Designing a minibinder against an antibiotic biosynthesis monooxygenase

The starting design is a 90-residue minibinder that lays its first strand along a strand of the target, an antibiotic biosynthesis monooxygenase from the Terrabacteria group. Everything said here about structure and binding comes from computed predictions, not measurements.

Target sequence: MFVHMSIHHPKPGKSEDLIASMHRFGSALEGAAGLREVHTLKDSRTGKLIGLAIWESEEAFRAGVSAARSAVENDPLEDWEEASEGFWLSKV

Starting binder: MMRMLRYRFTPDGFRIVFEINGKTYILELRGNRLIFRRADSPDAVEVPTNAPIRALRRLVVKLMDAVVENDEEKVREVLLEIAEEVRRSR

Predicted starting complex, target first:
Amino acid sequence: MFVHMSIHHPKPGKSEDLIASMHRFGSALEGAAGLREVHTLKDSRTGKLIGLAIWESEEAFRAGVSAARSAVENDPLEDWEEASEGFWLSKV
Amino acid sequence: MMRMLRYRFTPDGFRIVFEINGKTYILELRGNRLIFRRADSPDAVEVPTNAPIRALRRLVVKLMDAVVENDEEKVREVLLEIAEEVRRSR
């Protein structure tokens, strides 16, 4: 199991733009071989947004992810978020 | 073989952690300094820069994509683009 996770801190008034971008990323992943789950999540207490993709393997992630990057490559995320961070996680 | 381990972007900088052939590297913008080093070494290449953070962030995103795709030539090309961006801004 391999998990691709991101945490995004939207700018005031920009949450919907950021959510739309994260949805385009997730939609571009749908149907990829070895993708188990993909979700856009909101921390209801803080407003942080979390992108979560669960893969059968890192190899499946590498093979599947480039289409999703293309779907959002021109999105001006720096105009929509204050900060972001990302994690490439293996099960222990 | 290359892979991403972690990224963080903030209003005033970034920190990117990635692995090439089992060795962990850190590329970081802190204040007006771009820092590149191995995680297991105190030695670092530090370069002062006035490059716009927006421009550096875009190049760093390209770098991360190249690492994920395991494209060594592209990683080298983007690292050179980052170095040139820093040089032009001095």
């Amino acid at each position: 199991m391999f998990v691709h996770m991101s945490i995004h801190h939207p700018k005031p008034g920009k949450s919907e733009d950021l959510i739309a971008s994260m949805h385009r990323f997730g939609s571009a992943l749908e149907g990829a071989a070895g993708l188990r789950e993909v979700h856009t999540l909101k921390d209801s207490r803080t407003g942080k947004l979390i992108g979560l993709a669960i893969w059968e393997s890192e190899e499946a992630f590498r093979a599947g992810v480039s289409a999703a990057r293309s779907a959002v490559e021109n999105d001006p995320l720096e105009d929509w978020e204050e900060a972001s961070e990302g994690f490439w996680l293996s099960k222990v | 073989m290359m892979r991403m381990l972690r990224y963080r972007f903030t209003p005033d900088g970034f920190r990117i952690v990635f692995e090439i052939n089992g060795k962990t590297y850190i590329l970081e913008l802190r204040g007006n300094r771009l820092i590149f080093r191995r995680a297991d070494s105190p030695d670092a290449v530090e370069v002062p820069t006035n490059a716009p953070i927006r421009a550096l962030r875009r190049l760093v995103v390209k770098l991360m994509d190249a690492v994920v795709e395991n494209d060594e030539e592209k990683v080298r090309e983007v690292l050179l683009e980052i170095a040139e961006e820093v040089r032009r801004s001095r």

The binder's Y7 and F9 pair backbone to backbone with target G86 and S84, while M4 and Y7 rest against target W88. R6 and R8 form salt bridges with target E85, and R3 with target E58. From the binder's first helix, R54 and R58 reach an acidic patch at target E78 and D79, D65 pairs with target R69, and V68 touches target F61. Every substitution below is in the binder and is made on the current lead, the best design so far.

1. Q: What do M4→R and F9→V do to the starting design? A: They are predicted to diminish binding sharply. M4 lay against target W88 and F9 paired with target S84, but this design cannot be placed reliably at all. A charge may suit the tryptophan's ring poorly, though either substitution could be responsible.

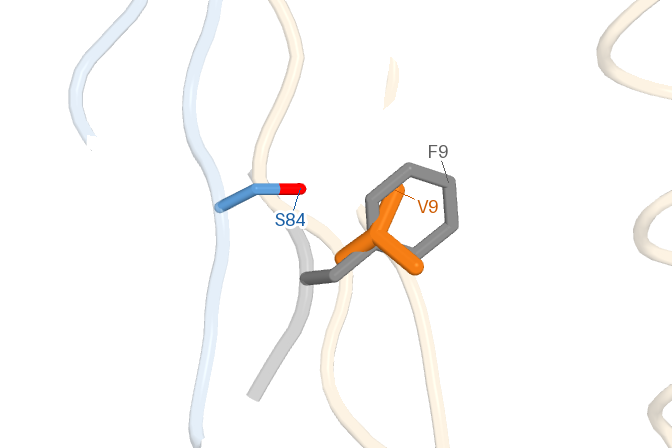
F9→V near target S84, with the old side chain gray, the new one orange and target residues blue. In every panel, a dashed line is a polar contact in that particular model; the text goes by what most predictions agree on, which may be fewer bonds.

2. Q: How does a design with M1→Y and D65→Q compare? A: It scores level with the current lead, which stays. Y1 adds packing and a hydrogen bond to target R62, which M1 only grazed. Q65 still lies against target R69 but gives up the salt bridge. The changes may cancel, or both may matter little.

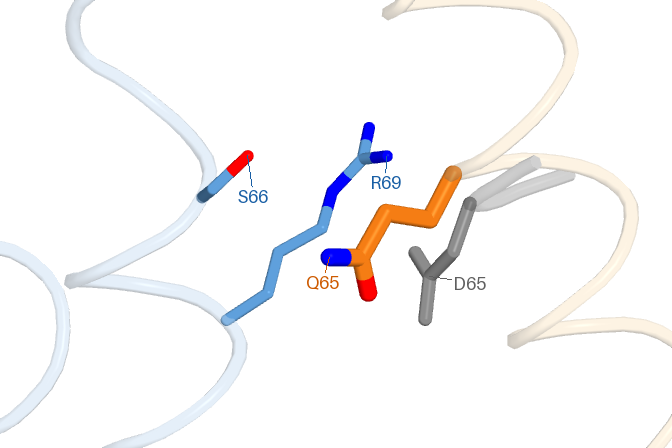
D65→Q beside target S66 and R69.

3. Q: What about M4→K with P11→L? A: This is a far poorer predicted binder. No dependable pose emerges, so the new contacts are unknown. P11 only brushed target E82, whereas M4 packed against target W88, making a second charged replacement there the likelier, though unproven, cause.

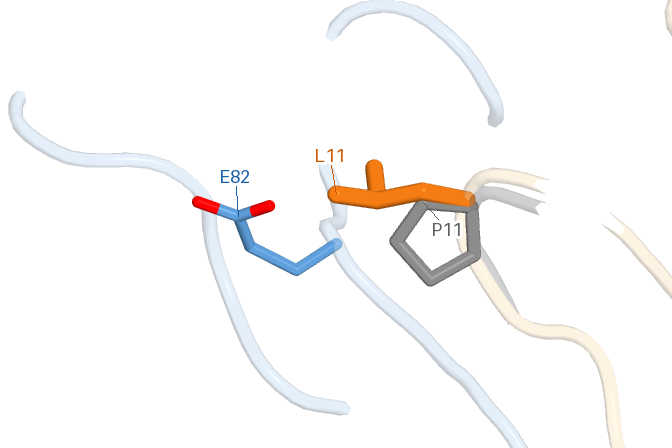
P11→L near target E82, overlaid on the earlier design's pose.

4. Q: What happens with R6→S and Y7→S? A: The pair is predicted to boost binding greatly, and this design becomes the current lead. S6 gives up arginine's contacts with target E85 and F87. S7 keeps the backbone pairing with target G86, adds another hydrogen bond to that backbone and still touches target W88, which the binder's M64 now reaches too. Less bulk may let the proteins settle together, but the two serines share the credit.

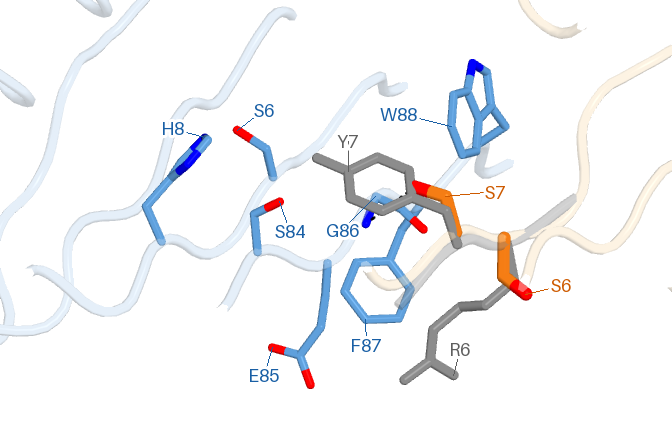
Y7→S and R6→S with the target's S84 to W88 stretch and its own S6 and H8.

5. Q: With both serines in place, how do R3→P and R54→Y fare? A: They are computed to be highly unfavorable, and the pose becomes uncertain. Both remove salt bridges, R3's with target E58 and R54's with target E78 and D79. Proline also lacks a backbone NH and may distort the strand.

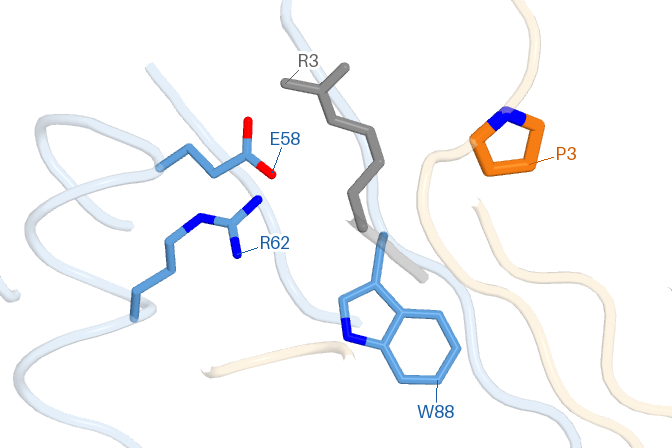
R3→P near target E58, R62 and W88, overlaid on the earlier design's pose.

6. Q: What follows from M4→G and S7→E? A: The design scores far below the current lead. G4 scarcely reaches target W88. E7 retains the backbone pairing with target G86 but loses serine's extra hydrogen bond and its contact with target W88. The binder's L5 and V68 now touch that ring, while M2 loses its hydrogen bond to target R62, suggesting a shifted fit.

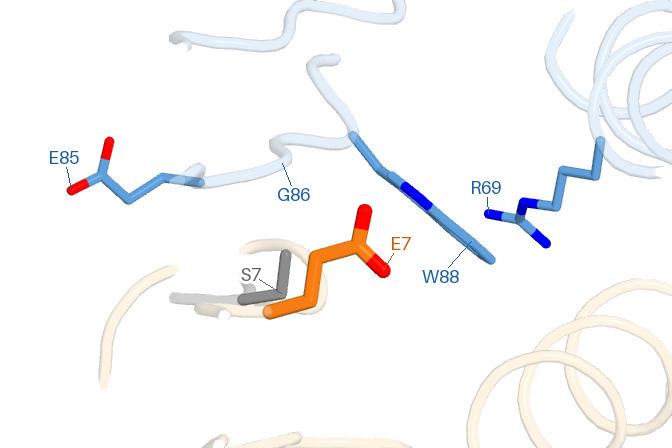
S7→E among target R69, E85, G86 and W88.

7. Q: Where do R57→W and N70→A leave the binder? A: It is expected to be a weaker binder. W57 lies against target E78 as arginine did, and A70 loses a faint contact with target R62. R58 gains a salt bridge to target E78, but R54 sits close to the like-charged target K11. Removing a positive charge beside an acidic patch plausibly contributes.

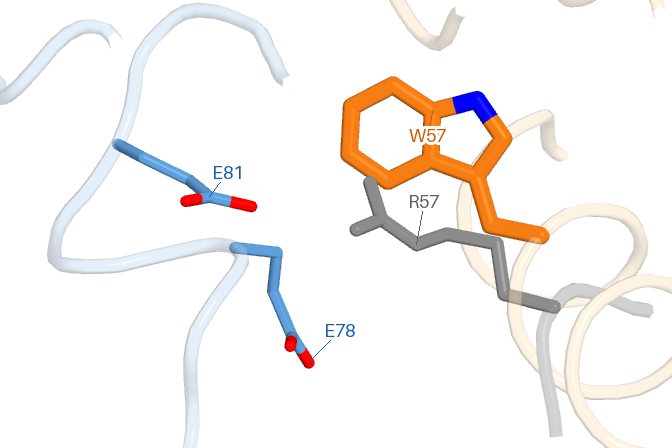
R57→W beside target E78 and E81.

8. Q: What is the effect of M1→F with S7→L? A: The combination is computed to be unfavorable. F1 rests on target R62 just as methionine did. L7 keeps the backbone pairing and the contact with target W88, but has no hydroxyl, and the extra hydrogen bond to target G86 disappears. That loss, or the added bulk, may explain the decline.

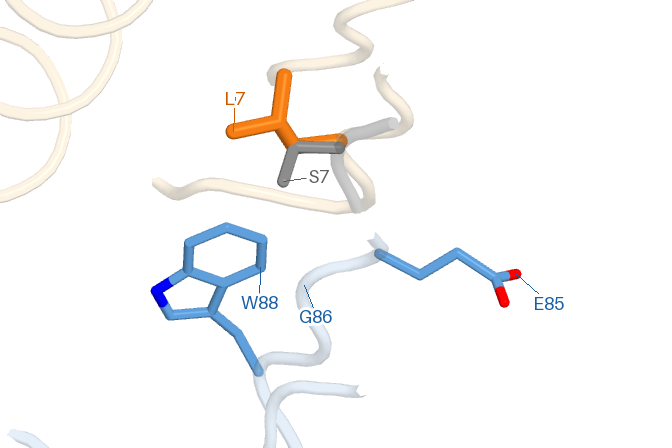
S7→L against target E85, G86 and W88.

9. Q: How do two tyrosines, M4→Y and L5→Y, perform? A: They make a much poorer predicted binder. Y4 still meets target W88, and Y5 stays marginal, like the leucine before it. Despite some new packing, S7 loses touch with target W88 and V68 with target F61, as though the rings displace their neighbors.

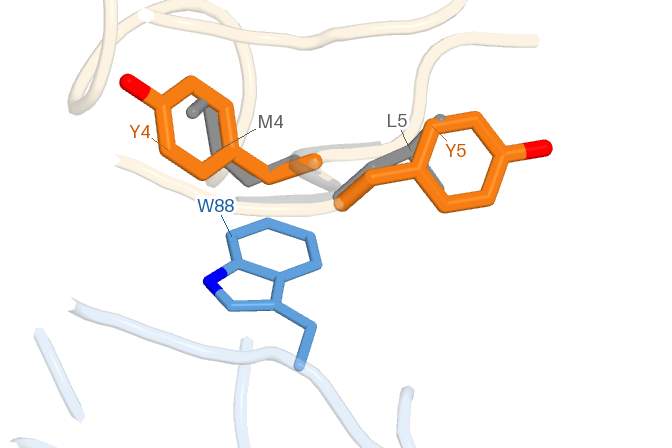
L5→Y and M4→Y near target W88.

10. Q: And R8→H together with D65→A? A: Predicted binding is essentially unchanged, and the current lead stays. H8 still packs against target E85 and A65 against target R69, but neither forms a salt bridge. These two charge pairs appear dispensable, perhaps because water competes well for such charges.

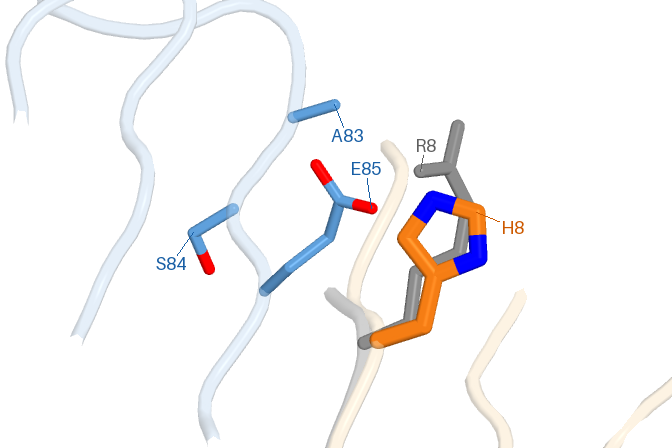
R8→H alongside target A83, S84 and E85.

11. Q: What do M4→I and F9→L bring? A: The design is expected to be a much weaker binder. I4 still touches target W88, L9 still pairs with target S84, and P11 and R57 even gain interactions with target E78. The contacts do not explain this result. Side-chain shape or packing within the binder may matter.

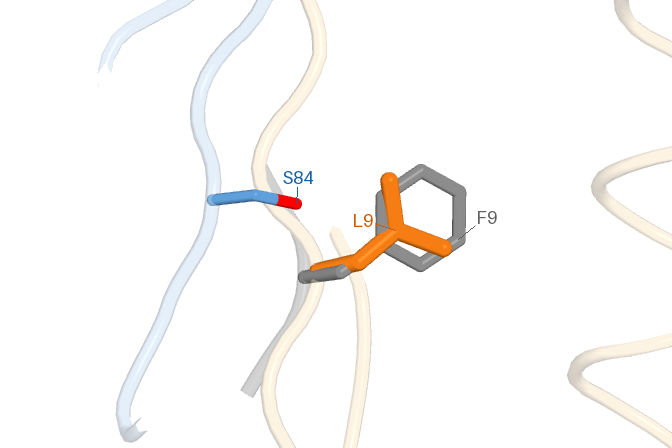
F9→L next to target S84.

12. Q: How does P11→I with V86→A turn out? A: It scores above the current lead and takes its place. Proline only packed against target E82, while I11 also forms a backbone hydrogen bond with it. Isoleucine has the NH that proline lacks, so it plausibly extends the strand pairing. Position 86 has no lasting target contact before or after, though an indirect contribution is possible.

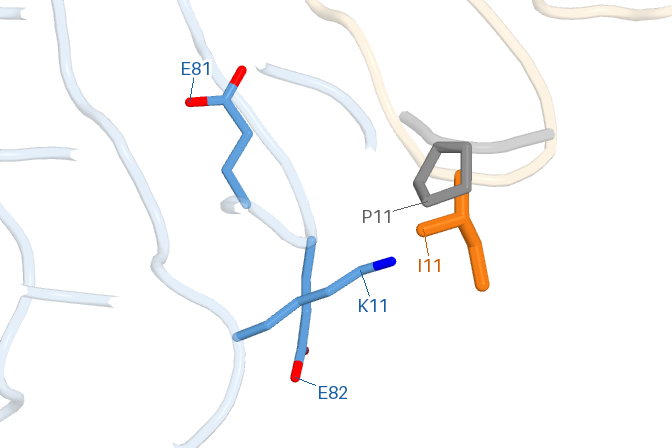
P11→I among target K11, E81 and E82.

13. Q: On this new lead, what do S7→H and R57→K do? A: They are predicted to diminish binding greatly. H7 keeps both hydrogen bonds to target G86 and packs more broadly, and L5 and S6 add contacts. K57 forms a salt bridge with target E78, where arginine had one with target E81. Since the bonds at position 7 survive, size may matter there, although the lysine could also be costly.

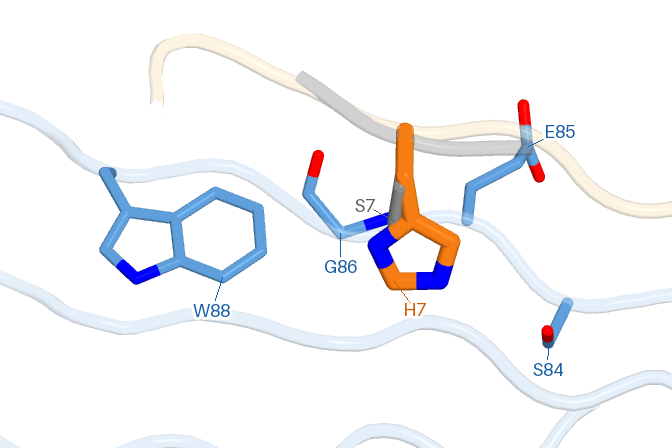
S7→H with target S84, E85, G86 and W88.

14. Q: What comes of L5→Y with V68→T? A: The design scores about even with the current lead and does not replace it. Y5 gains a backbone hydrogen bond with target W88. T68, similar in shape to valine, preserves the packing on target F61 and the backbone hydrogen bond to target R62. Tyrosine is tolerated at position 5 here, which points toward M4→Y as the trouble in design 9.

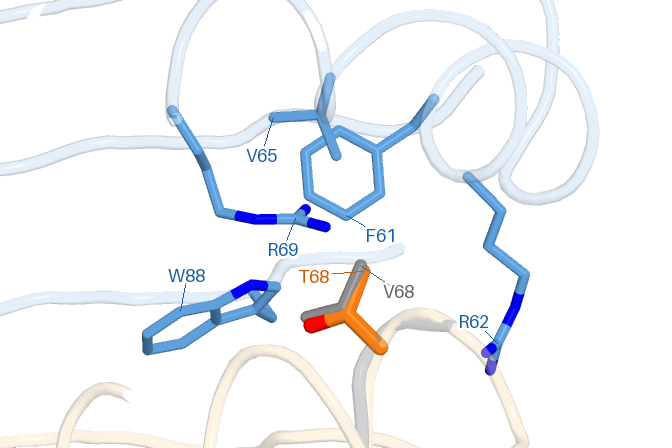
V68→T among target F61, R62, V65, R69 and W88.

15. Q: What is predicted for R3→L and R58→V? A: They are computed to be strongly unfavorable. L3 trades the salt bridge with target E58 for packing against target F2, E58, F61 and W88. Meanwhile M4 and M64 both leave target W88, and M2 loses its bond to target R62. Position 58 makes no lasting contact either way, so the leucine may be pulling the strand's start out of place.

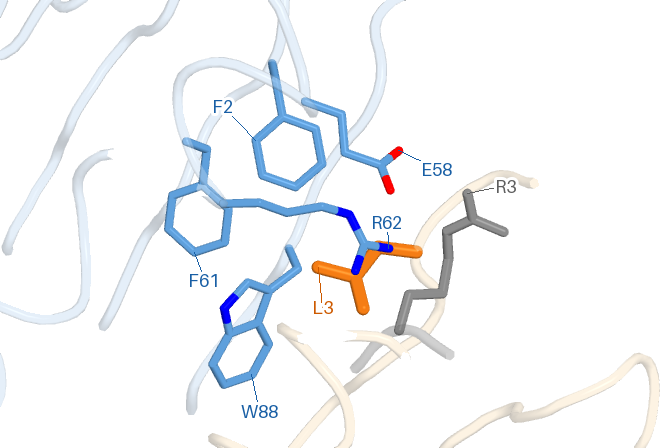
R3→L with target F2, E58, F61, R62 and W88.

16. Q: How do M2→K and D65→G compare with the current lead? A: They score far below it. K2 loses the backbone hydrogen bond to target R62 and merely skims target S90 and V92. G65 hardly reaches target R69, and S7 leaves target W88. Glutamine and alanine were tolerated at position 65, so the lost charge is an unlikely cause. Glycine may loosen the helix, or target R62 may repel the lysine.

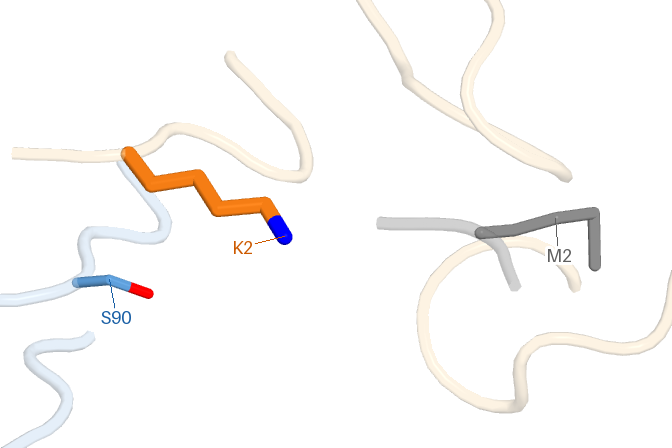
M2→K near target S90, with the old binder overlaid on the new pose.

17. Q: What results from R8→N and V68→F? A: The design is a poorer predicted binder. N8 exchanges its hold on target E85 for a hydrogen bond to the backbone of target S84. F68 spreads across target F61, V65, R69 and W88, while R57 loses its salt bridge with target E81. Because histidine was tolerated at position 8, lost packing there or crowding at 68 seems likelier than lost charge.

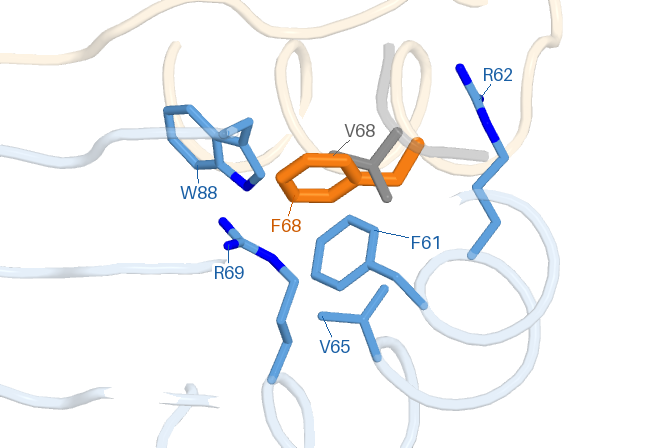
V68→F among target F61, R62, V65, R69 and W88.

18. Q: How does the binder respond to K23→V and V61→I? A: The pair is computed to be neutral, and the current lead stays. Position 23 has no persistent target contact, and I61 only grazes target R69, as valine did. R57 again loses its salt bridge with target E81, while V67 gains a backbone hydrogen bond to target R62, with little net effect.

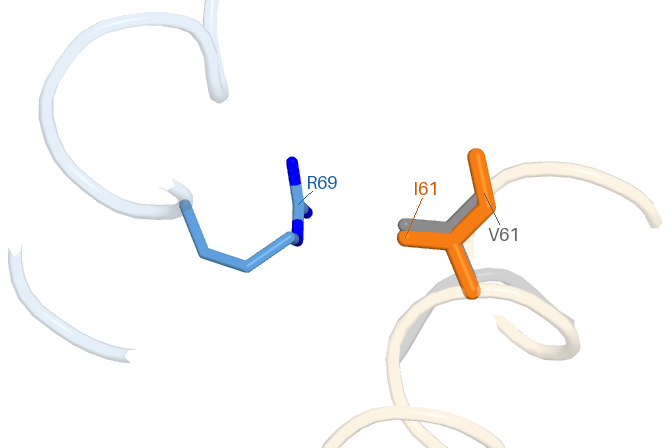
V61→I near target R69.

The best design overall is design 12, carrying R6→S, Y7→S, P11→I and V86→A. It scores far above the starting design, and its interface is predicted with confidence.

Final binder: MMRMLSSRFTIDGFRIVFEINGKTYILELRGNRLIFRRADSPDAVEVPTNAPIRALRRLVVKLMDAVVENDEEKVREVLLEIAEEARRSR

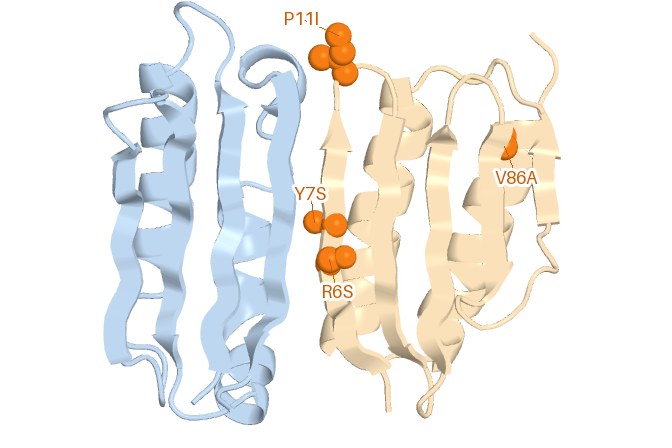
The final complex, with the target pale blue, the binder pale orange and side chains that differ from the start as orange spheres.

What does this target want from a binder? The predictions favor a strand paired along target G86, S84 and E82 through binder positions 7, 9 and 11. They favor small serines at 6 and 7, and a residue with a backbone NH, such as isoleucine, at 11. Around target W88 they favor the flexible, nonpolar M4 and M64, with a compact valine or threonine at 68 against target F61. They also favor keeping M2, F9 and the arginines at 3, 54 and 57, which face acidic target residues. The salt bridges at 8 and 65 seem optional, provided the side chains still pack.

The predictions argue against larger residues at 7, any of the tested replacements for M4, proline or leucine at 3, and possibly glycine at 65 or a ring at 68. Since substitutions always came in pairs, each single-position preference is an inference. Added contacts often accompany weaker predicted binding, so the models appear to reward a well-fitting strand more than extra bulk.